Supplementary note: sequential edits to a minibinder against a VapC-family toxin

The target is a type II toxin-antitoxin system toxin of the VapC family, from Thermoplasmata.

Target sequence: MTPGRRVTLDTCVLISYIISKKDGSVVKKVVNKAKEDDELMITDIIRDELLKYPEKKGSRLGKKDIEDALKRLDVPIMVVGPSPSLEELVERYSIRDVADLPILYSVDLSRSTILVTYDDDFFDGSVQGVEAEIMDPLAYLREDDICSGRFVPKNGKTGRIVKSRRS

Starting binder sequence: RSFSSDLSMIRRIVEDYEFEENLTEEEAVELLRNSPEELDIFEDLMELLGPDAKELFNEFIKELT

Folding the sequences together gives this model.
């Protein structure tokens, strides 16, 4: 089966996947869908952010936990090179929290048409400079179910999708 | 990330939990308010939110009232 779309998962989604102990969790299903139905893109920028995550104060994850998870994911790392300076990135992209600009760079350079994230900064209409649909994990997972009509959740929620355009 | 952005991220993860457990919003709110430490997602939220996680979670619960 030919993958139809390139998908980037934000670091918060990948960390949630790594820590999730439930085989049927939304994030486990999201990662499986991205790998099986689409093309999951992981850039060296995203890999490096994941590898730095254990430096976060209070984290229970070690660097080995991240390394083991990346190995289990078994997705080739796309080398896009070091992220440009924030000054250069703000010339190309727009987002409320400039700490998220390297994620937009990864989406752009990987040619991803979908970004999956929990981060509200991607959904407030401020994102510019990439051509992608931005989805929370539930929206990405439910996209096929909505089209097929197979599952309707008890809470009636379908998640969020916004579209970003290159200006 | 801002405090407001963290609260919104908690909301999104809780919505995943509602879906996973087939809960109404009202049922999920009841569980979060009364027995949060018994929920599967509690450890995940504590990890994702970092050293301020308990404060952020308590603020999230206050907003549910």
């Amino acid at each position: 089966m030919t993958p139809g779309r390139r998908v980037t998962l934000d670091t918060c989604v990948l960390i949630s996947y790594i820590i999730s102990k439930k085989d049927g969790s939304v994030v486990k299903k999201v990662v499986n869908k991205a790998k099986e139905d689409d093309e999951l893109m992981i850039t060296d920028i995203i890999r490096d952010e994941l590898l730095k995550y254990p430096e976060k104060k209070g984290s229970r994850l070690g660097k080995k936990d991240i390394e083991d998870a990346l190995k289990r994911l078994d997705v080739p790392i796309m080398v896009v090179g070091p992220s440009p300076s924030l000054e250069e990135l703000v010339e190309r992209y727009s987002i409320r929290d400039v700490a998220d600009l390297p994620i937009l760079y990864s989406v752009d350079l990987s040619r991803s048409t979908i970004l999956v994230t929990y981060d509200d900064d991607f959904f407030d209409g401020s994102v510019q400079g990439v051509e992608a649909e931005i989805m929370d994990p539930l929206a990405y997972l439910r996209e096929d179910d909505i089209c097929s009509g197979r599952f309707v959740p008890k809470n009636g929620k379908t998640g969020r999708i916004v579209k970003s355009r290159r200006s | 990330r801002s405090f407001s952005s963290d609260l919104s991220m908690i909301r999104r993860i809780v919505e995943d939990y509602e879906f996973e457990e087939n809960l109404t919003e009202e049922e999920a709110v009841e569980l979060l308010r009364n027995s949060p430490e018994e929920l599967d997602i509690f450890e995940d939220l504590m990890e994702l939110l970092g050293p301020d996680a308990k404060e952020l979670f308590n603020e999230f619960i206050k907003e549910l009232t």

No measured affinities support what is said here about binding; structures and outcomes alike are computed predictions.

The first candidate takes the starting design as the reference and carries three edits: N22Y and L23I in the loop after the binder's helix 1, and E47R in helix 3. In the reference, N22 hydrogen-bonds to the backbone of target K154, and L23 makes only slight contact with K154 and N155. E47 packs against target I19, Y53 and S59, and its side chain hydrogen-bonds to Y53, S59 and the backbone of R60. The candidate is predicted to be a much looser binder than the reference, which stays as it is. The model does not settle on a reliable placement, so no new contacts can be read. One plausible contributor is E47R, which sets a positive charge near target R60, but the three edits are not separated.

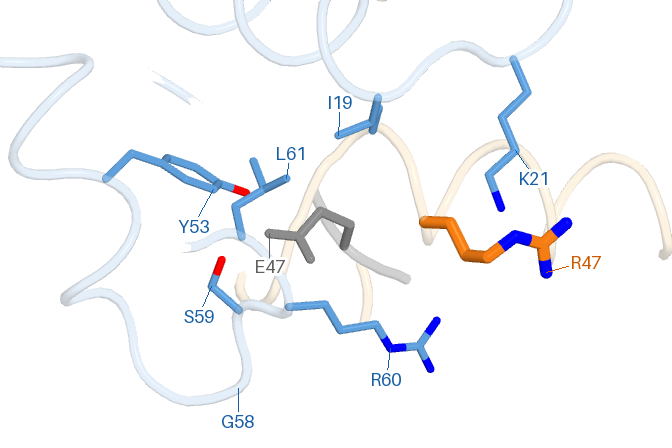
E47R laid onto the earlier design's pose, with the old side chain in gray, the new one in orange and target residues including I19, Y53, S59 and R60 in blue. The close-ups each come from a single predicted structure, whose polar contacts are dashed; the text goes by what most predictions agree on, which may be fewer bonds.

The next candidate carries one edit, F19Y, in helix 1. F19 packs against target V26, L138, R142 and P153. Predicted affinity for the target improves, and F19Y is carried into the reference. Y19 keeps V26, L138 and R142, exchanges P153 for L141 and F151, and adds a hydrogen bond to R142. The likely reason is that tyrosine keeps the aromatic ring while its hydroxyl offers R142 a polar partner.

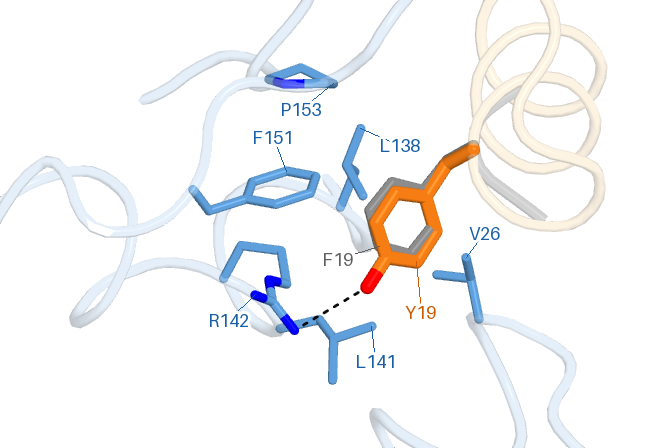
F19Y beside target residues V26, L138, L141, R142, F151 and P153.

Two edits follow on that reference: I13M in helix 1 and D44Q in helix 3. I13 packs against target Y118, and D44 against target I19. The pair is flagged as a possible affinity gain, and both edits are carried forward. M13 still rests on Y118, while Q44 now packs against S16 and S20. Nearby, binder D40 gains hydrogen bonds to S20 and to the backbone of K21, although binder L48 loses its packing on S16 and I19. Glutamine is longer than aspartate and uncharged, which probably suits the two serines, but the gain cannot be divided between the edits.

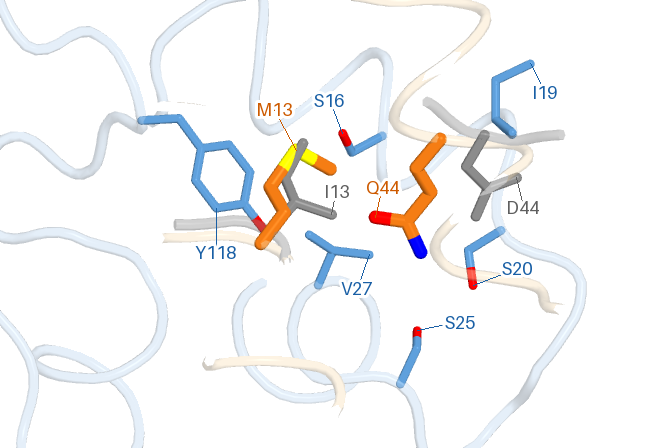
I13M and D44Q, with target residues including S16, I19, S20 and Y118.

The next candidate combines S8H and M13L, both in helix 1. S8 hydrogen-bonds to target D120 and packs against it; M13 packs against Y118. Predicted affinity with S8H and M13L stands below that of the reference, which is kept. H8 and L13 touch the same target residues as their predecessors. Elsewhere, binder E18 loses its salt bridge with K157 and Q44 its packing on S20. The contacts at the edited positions do not explain the loss.

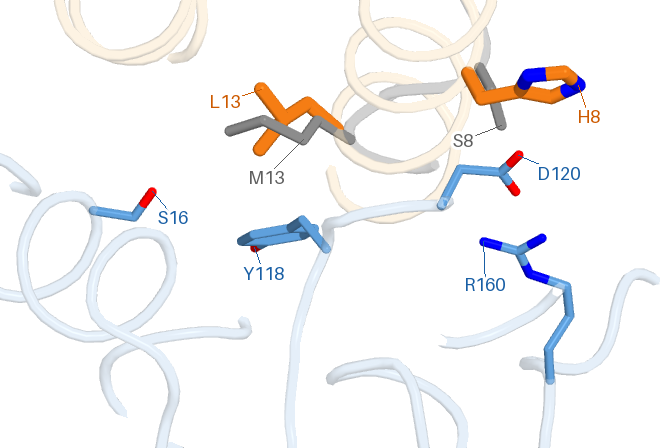
S8H and M13L, with target residues S16, Y118, D120 and R160.

Three edits come next: E18Q in helix 1, S35N in the loop before helix 3, and L64V in helix 4. E18 hydrogen-bonds to target N155 and forms a salt bridge with K157, whereas S35 and L64 have no lasting contact with the target. Under E18Q, S35N and L64V, binding is predicted to be better, and all three enter the reference. None of the new residues holds a steady target contact. Instead, binder R12 gains a salt bridge with D120 and packing on F123, while binder S8 loses its hydrogen bond to D120, and T24 and E27 lose contacts with K154. The R12 contacts may help, but nothing shows which edit, if any, brings them about.

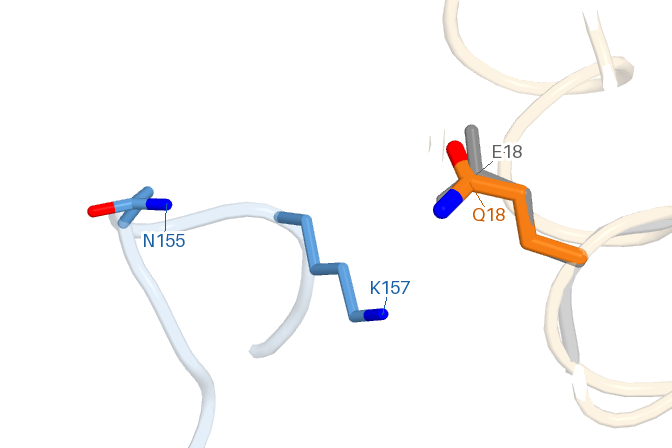
E18Q, with target residues N155 and K157.

The following candidate carries D16I in helix 1, with D40P and E47Q in helix 3. D16 packs against target V26 and hydrogen-bonds to Y118. D40 hydrogen-bonds to S20 and the backbone of K21, and packs against S20 and K22. E47 now packs against I19, Y53, S59 and L61, with side-chain hydrogen bonds to S59 and the backbone of R60, and a hydrogen bond from its own backbone to Y53. The resulting binder is predicted to be a far looser binder of the target than the reference, which stands. I16 packs against V26, Y118 and P137, and Q47 keeps much of E47's network but loses Y53. P40 touches nothing steadily, probably because proline's side chain has no charge or polar group to offer S20 and the lysines. The edits are not tested apart here.

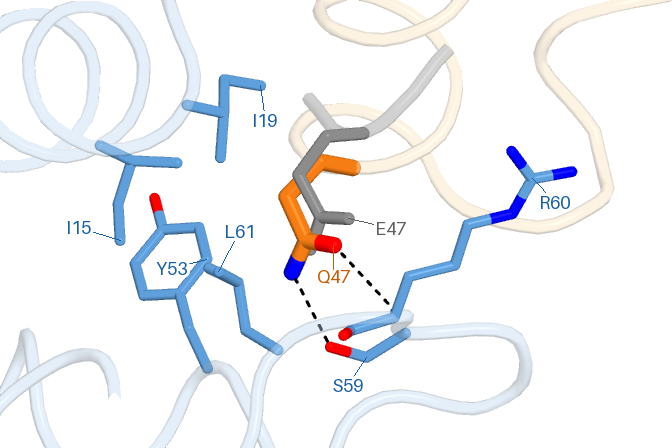
E47Q, with target residues I15, I19, Y53, S59, R60 and L61.

Y19E is tried alone, at the helix 1 position where Y19 packs against target V26, L138, L141 and R142. The candidate is likely on par with the reference, which is retained with Y19. E19 keeps V26 and L138, gives up L141, and forms a salt bridge with R142. Attraction between opposite charges probably makes up for the lost aromatic packing.

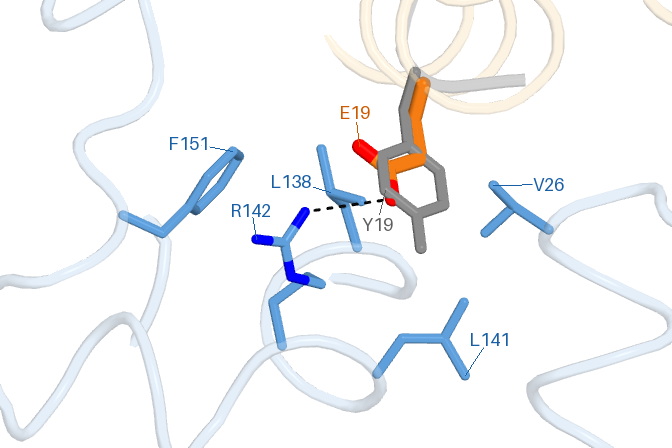
Y19E, with target residues V26, L138, L141, R142 and F151.

E15D, also in helix 1, is another single edit; E15 makes only slight contact with target L138. Predicted affinity for the target is maintained, and the reference keeps E15. D15 forms a salt bridge with K154, and binder E43 gains one with R60, while R12 loses its packing on D136. Both side chains are acidic, which may be why the exchange costs little.

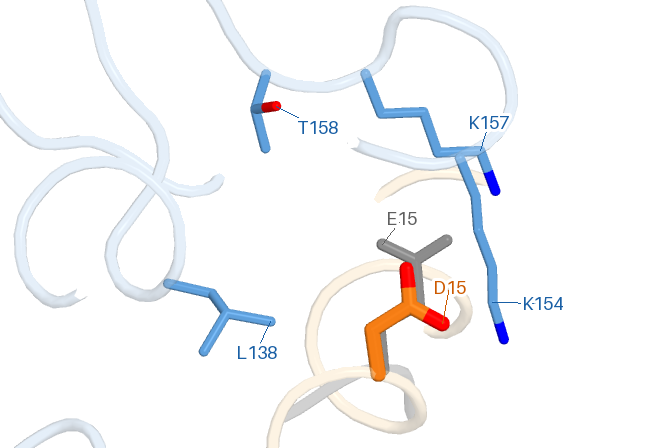
E15D, with target residues L138, K154, K157 and T158.

The next candidate pairs E15Q in helix 1 with E43K in helix 3. E15 again has only its slight contact with L138, whereas E43 forms a salt bridge with target K21 and a backbone hydrogen bond to R60. The pair is flagged as a possible affinity loss, and a large one; neither edit is kept. Q15 packs against L138 and hydrogen-bonds to N155, but K43 has no steady contact, the binder moves to a shifted pose, and D40 loses S20. Replacing an acid with a base beside K21 likely turns attraction into repulsion, though the edits are not separated.

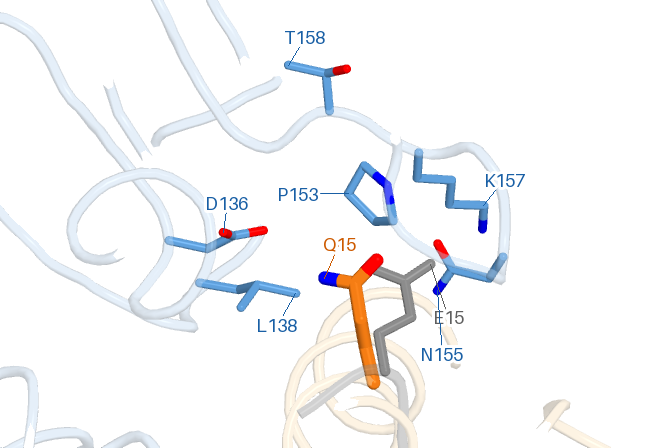
E15Q, with target residues including D136, L138, N155, K157 and T158.

Q44S is a single edit in helix 3, where Q44 packs against target S16 and S20. Predicted affinity after Q44S stands far below that of the reference, which keeps Q44. S44 only grazes I19, and the pose shifts: Y19 exchanges L141 for a hydrogen bond to R142, and D40 loses its packing on S20 and K22. Serine is probably too short to cover what glutamine covers.

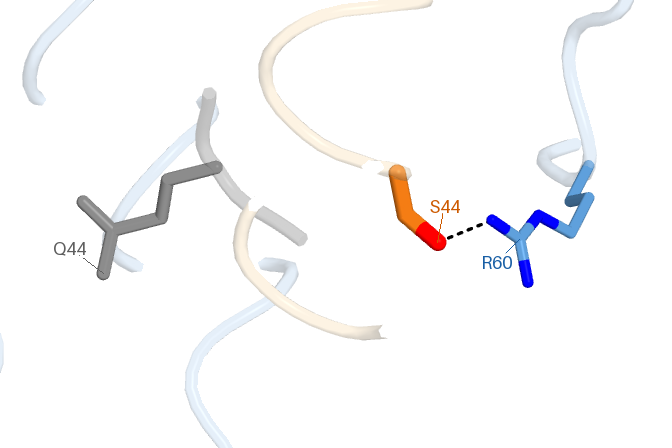
Q44S with the old binder laid onto the new pose, and target residue R60.

Three edits come together next: Q18A and E20I in helix 1, and D40S in helix 3. Q18 has no steady target contact. E20 forms a salt bridge with target K22, packs against S25 and V26, and hydrogen-bonds to the backbone of V26; D40 holds S20, K22 and the backbone of K21. Under these edits, binding to the target is predicted to be much worse, and the reference is unchanged. No trustworthy placement emerges, so the new contacts are unknown. E20I and D40S both remove negative charge near lysines, a likely but unseparated cause.

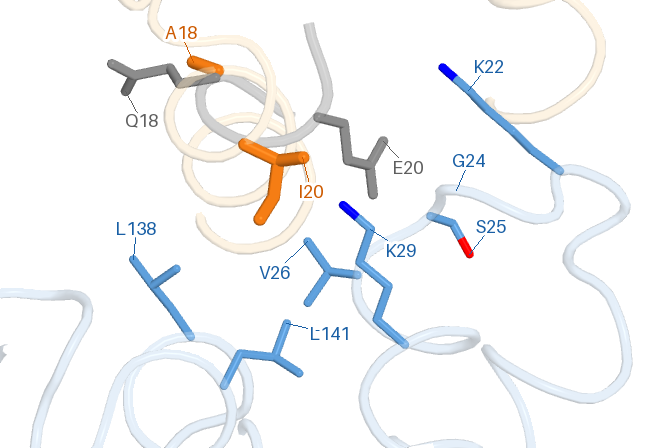
Q18A and E20I, with target residues including K22, S25, V26 and L138.

The next candidate carries D16S in helix 1, with D40S and L49M in helix 3. D16 packs against target V26 and hydrogen-bonds to Y118, D40 has the contacts just described, and binder L49 has none that last. The resulting binder is predicted to be a far looser binder of the target than the reference, so all three edits are dropped. S16 keeps V26 but loses Y118, S40 hydrogen-bonds to R60 instead of S20, and M49 packs against C12. The pose shifts, and Q44 leaves S16 and S20. Serine is shorter than aspartate and uncharged, which may weaken both positions, but the share of each edit is unknown.

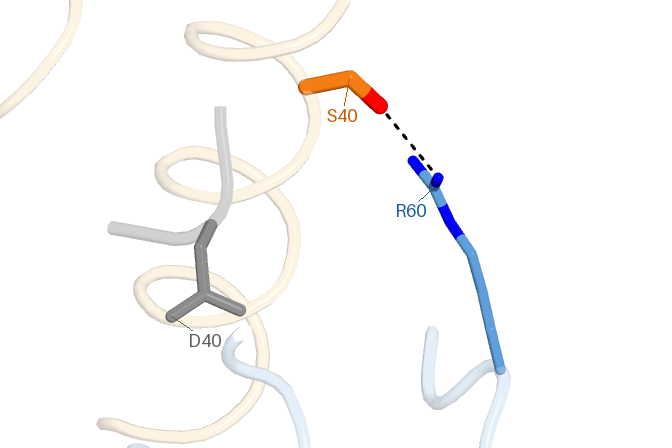
D40S with the old binder laid onto the new pose, and target residue R60.

R12Q and E21V in helix 1 are then combined with D40H in helix 3. R12 forms salt bridges with target D120 and D136 and packs against Y118 and F123, though it also sits near the like-charged R160. E21 forms a salt bridge with K22, and D40 is as before. The candidate is likely a much looser binder than the reference, which stays. Q12 keeps Y118 and hydrogen-bonds to its backbone but loses both salt bridges; V21 only grazes K22; H40 packs against K22 without the hydrogen bonds. The probable common thread is lost charge pairing, with no single edit singled out.

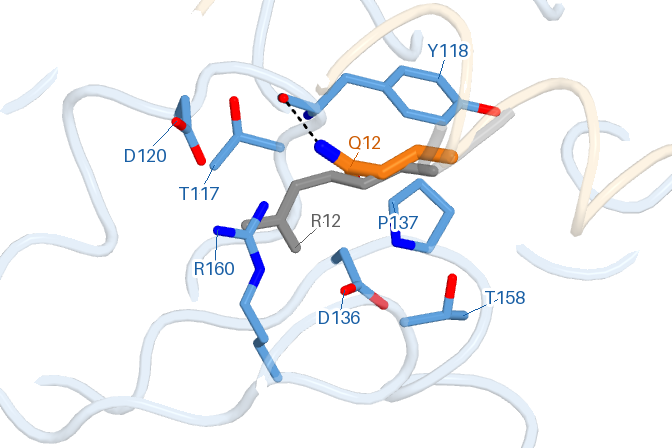
R12Q, with target residues including Y118, D120, D136 and R160.

The next candidate carries S5N in helix 1 and E47D in helix 3. S5 hydrogen-bonds to target D121, and E47 holds I19, Y53, S59, L61 and the backbone of R60. Predicted affinity for the target worsens, and neither edit is kept. N5 gains hydrogen bonds to D119 and the backbone of D120 while keeping D121. D47 loses L61 but retains most of the network and adds a side-chain hydrogen bond to Y53. Q44 loses S20. On balance the contacts do not account for the result.

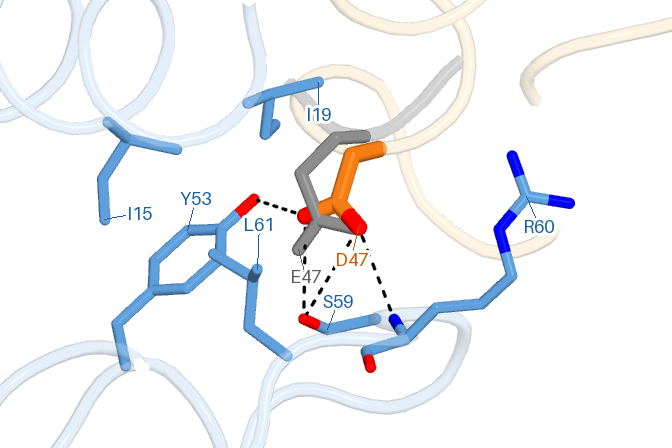
E47D, with target residues I15, I19, Y53, S59, R60 and L61.

E47K tests the same helix 3 position alone, against the same E47 contacts. It is flagged as a possible affinity loss, again a large one, and E47 remains. K47 packs only against I19 and lies near the like-charged K21; every hydrogen bond made by E47 is gone, and D40 loses S20. Charge repulsion is the likely reason.

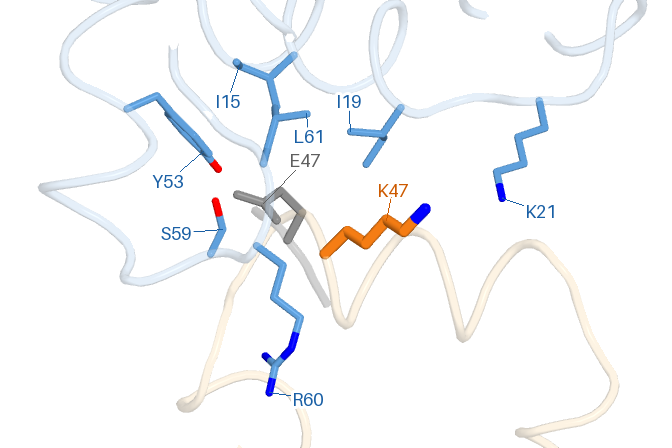
E47K, with target residues including I19, K21, Y53, S59 and R60.

Three edits follow: R1K at the binder's first residue, E15S in helix 1 and E47D in helix 3. R1 barely reaches target D97, E15 only brushes L138, and E47 has its full network. Predicted affinity after these edits stands far below that of the reference, which is unchanged. K1 remains marginal, near D97 and D100, and S15 packs against T158. The pose shifts, and D47 merely grazes K57 and G58. Aspartate's shorter side chain may give a weaker hold, yet D47 keeps most of its contacts beside S5N, so the loss cannot be pinned on it.

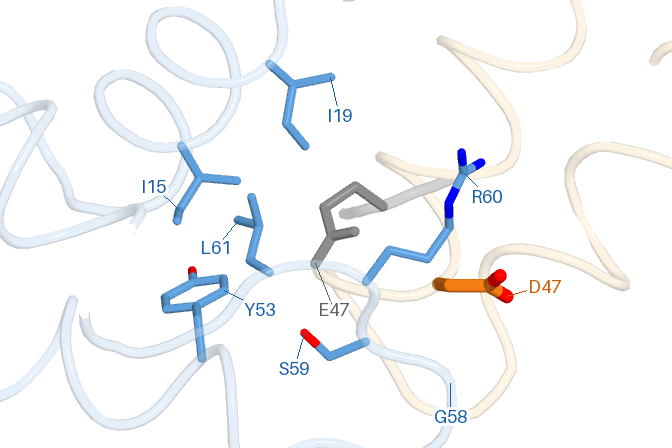
E47D in the candidate with R1K and E15S, with target residues including I19, Y53, G58, S59 and R60.

E15A in helix 1 is next paired with Q44N in helix 3. E15 has its slight contact with L138, and Q44 packs against S16 and S20. Under E15A and Q44N, binding to the target is predicted to be worse, and the reference stays. A15 packs against T158, while N44 moves to I19 and D40 loses its hydrogen bonds to S20 and the backbone of K21. Asparagine is shorter than glutamine and probably cannot cover the serines as well, though E15A may also contribute.

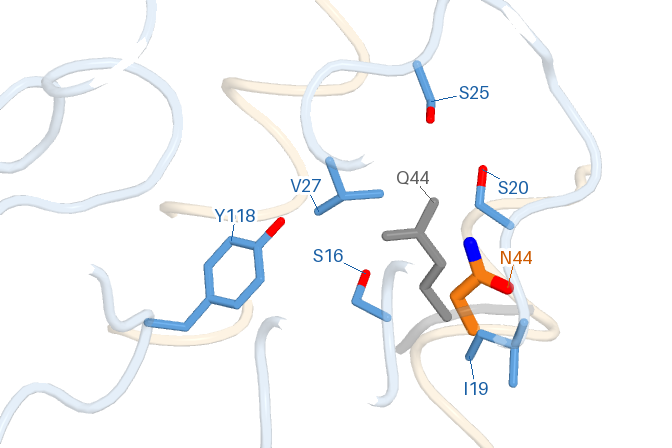
Q44N, with target residues including S16, I19, S20 and Y118.

The next candidate carries three helix 1 edits: M9K, D16H and E20D. M9 packs against target Y118, D16 touches V26 and Y118, and E20 holds K22, S25 and V26. The resulting binder is predicted to be a looser binder of the target than the reference, and none of the edits is kept. K9 has no steady contact. H16 gains a broad set, including Y118, D136, P137 and L138, but D20 exchanges K22 for K29 and loses S25, and R12 leaves Y118 and F123. Lysine is a poor substitute for methionine's nonpolar packing, a possible but unisolated cause.

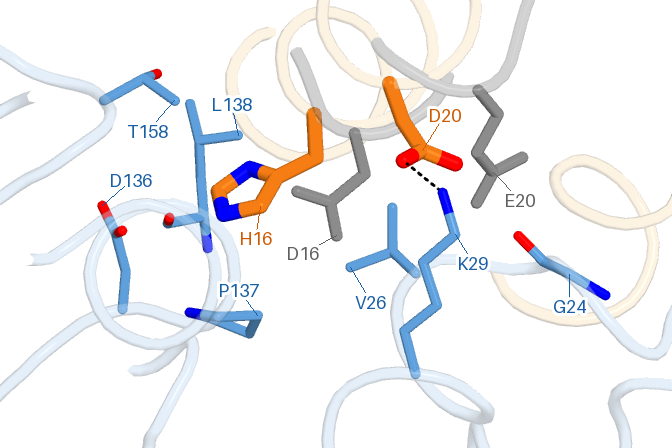
D16H and E20D, with target residues including V26, K29, D136, P137 and L138.

L48R is a single edit in helix 3, where L48 packs against target C12 and I15. The candidate is likely a much looser binder than the reference, which keeps L48. R48 holds C12 but loses I15, and its backbone hydrogen-bonds to K56. M9 loses Y118 and R12 loses F123, despite a new salt bridge between binder R1 and target D119. A charged side chain probably fits poorly where leucine meets nonpolar I15.

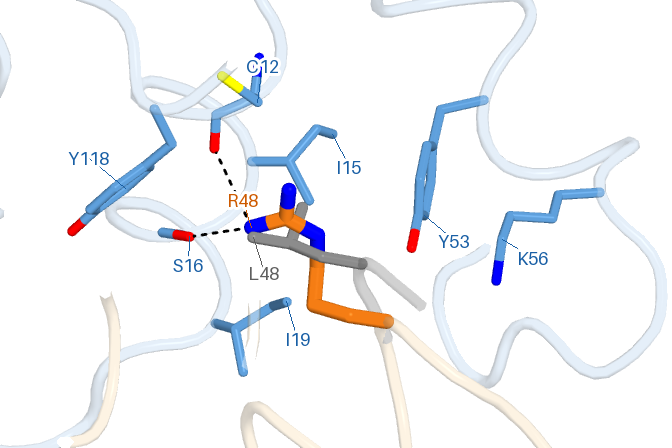
L48R, with target residues including C12, I15, I19 and K56.

The overall best is therefore the candidate that brings in E18Q, S35N and L64V on top of F19Y, I13M and D44Q. It is predicted to bind far better than the starting design.

Final binder sequence: RSFSSDLSMIRRMVEDYQYEENLTEEEAVELLRNNPEELDIFEQLMELLGPDAKELFNEFIKEVT

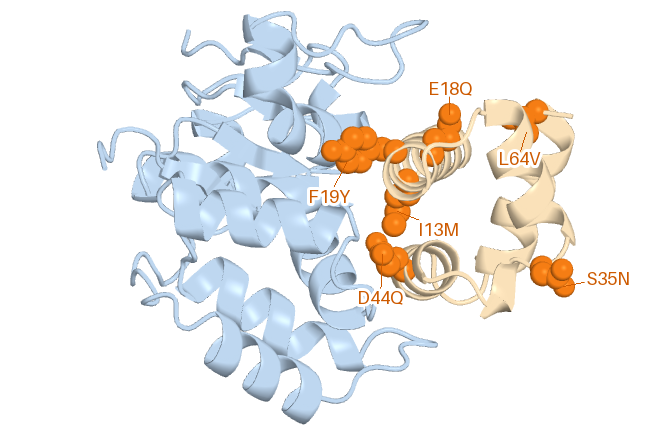
The whole final complex, with the target in pale blue, the binder in pale orange and the side chains that differ from the start as orange spheres.

What the predictions favor for this target is a helical binder whose acids meet the target's basic patch. E47 is the clearest case: lysine alone is predicted to be very costly, and arginine, glutamine and aspartate appear only in losing combinations. E43, D40, E20 and E21 face K21 and K22, and replacements there also lose, though always alongside other edits. Positive charge is best avoided on this side.

Beside the acids, position 44 favors glutamine, long and neutral, over the shorter serine; asparagine points the same way, less certainly. Position 48 wants a nonpolar side chain against C12 and I15, not arginine. In helix 1, R12 suits the acidic D120 and D136, and M9 and M13 offer nonpolar packing to Y118, but these roles rest on contacts and combined edits. D16 is similar: isoleucine, serine and histidine all lose in company, even when histidine gains contacts.

Position 19 is more permissive. Tyrosine is predicted to improve on phenylalanine, and glutamate is about level with tyrosine, so a partner for R142 can be aromatic or acidic. Position 15 accepts aspartate, while its other replacements are never tested alone. The benefit of E18Q, S35N and L64V belongs to the set and remains unexplained by direct contacts. More broadly, added contacts do not guarantee a better prediction; keeping the helix 3 network and the overall pose intact appears to matter more.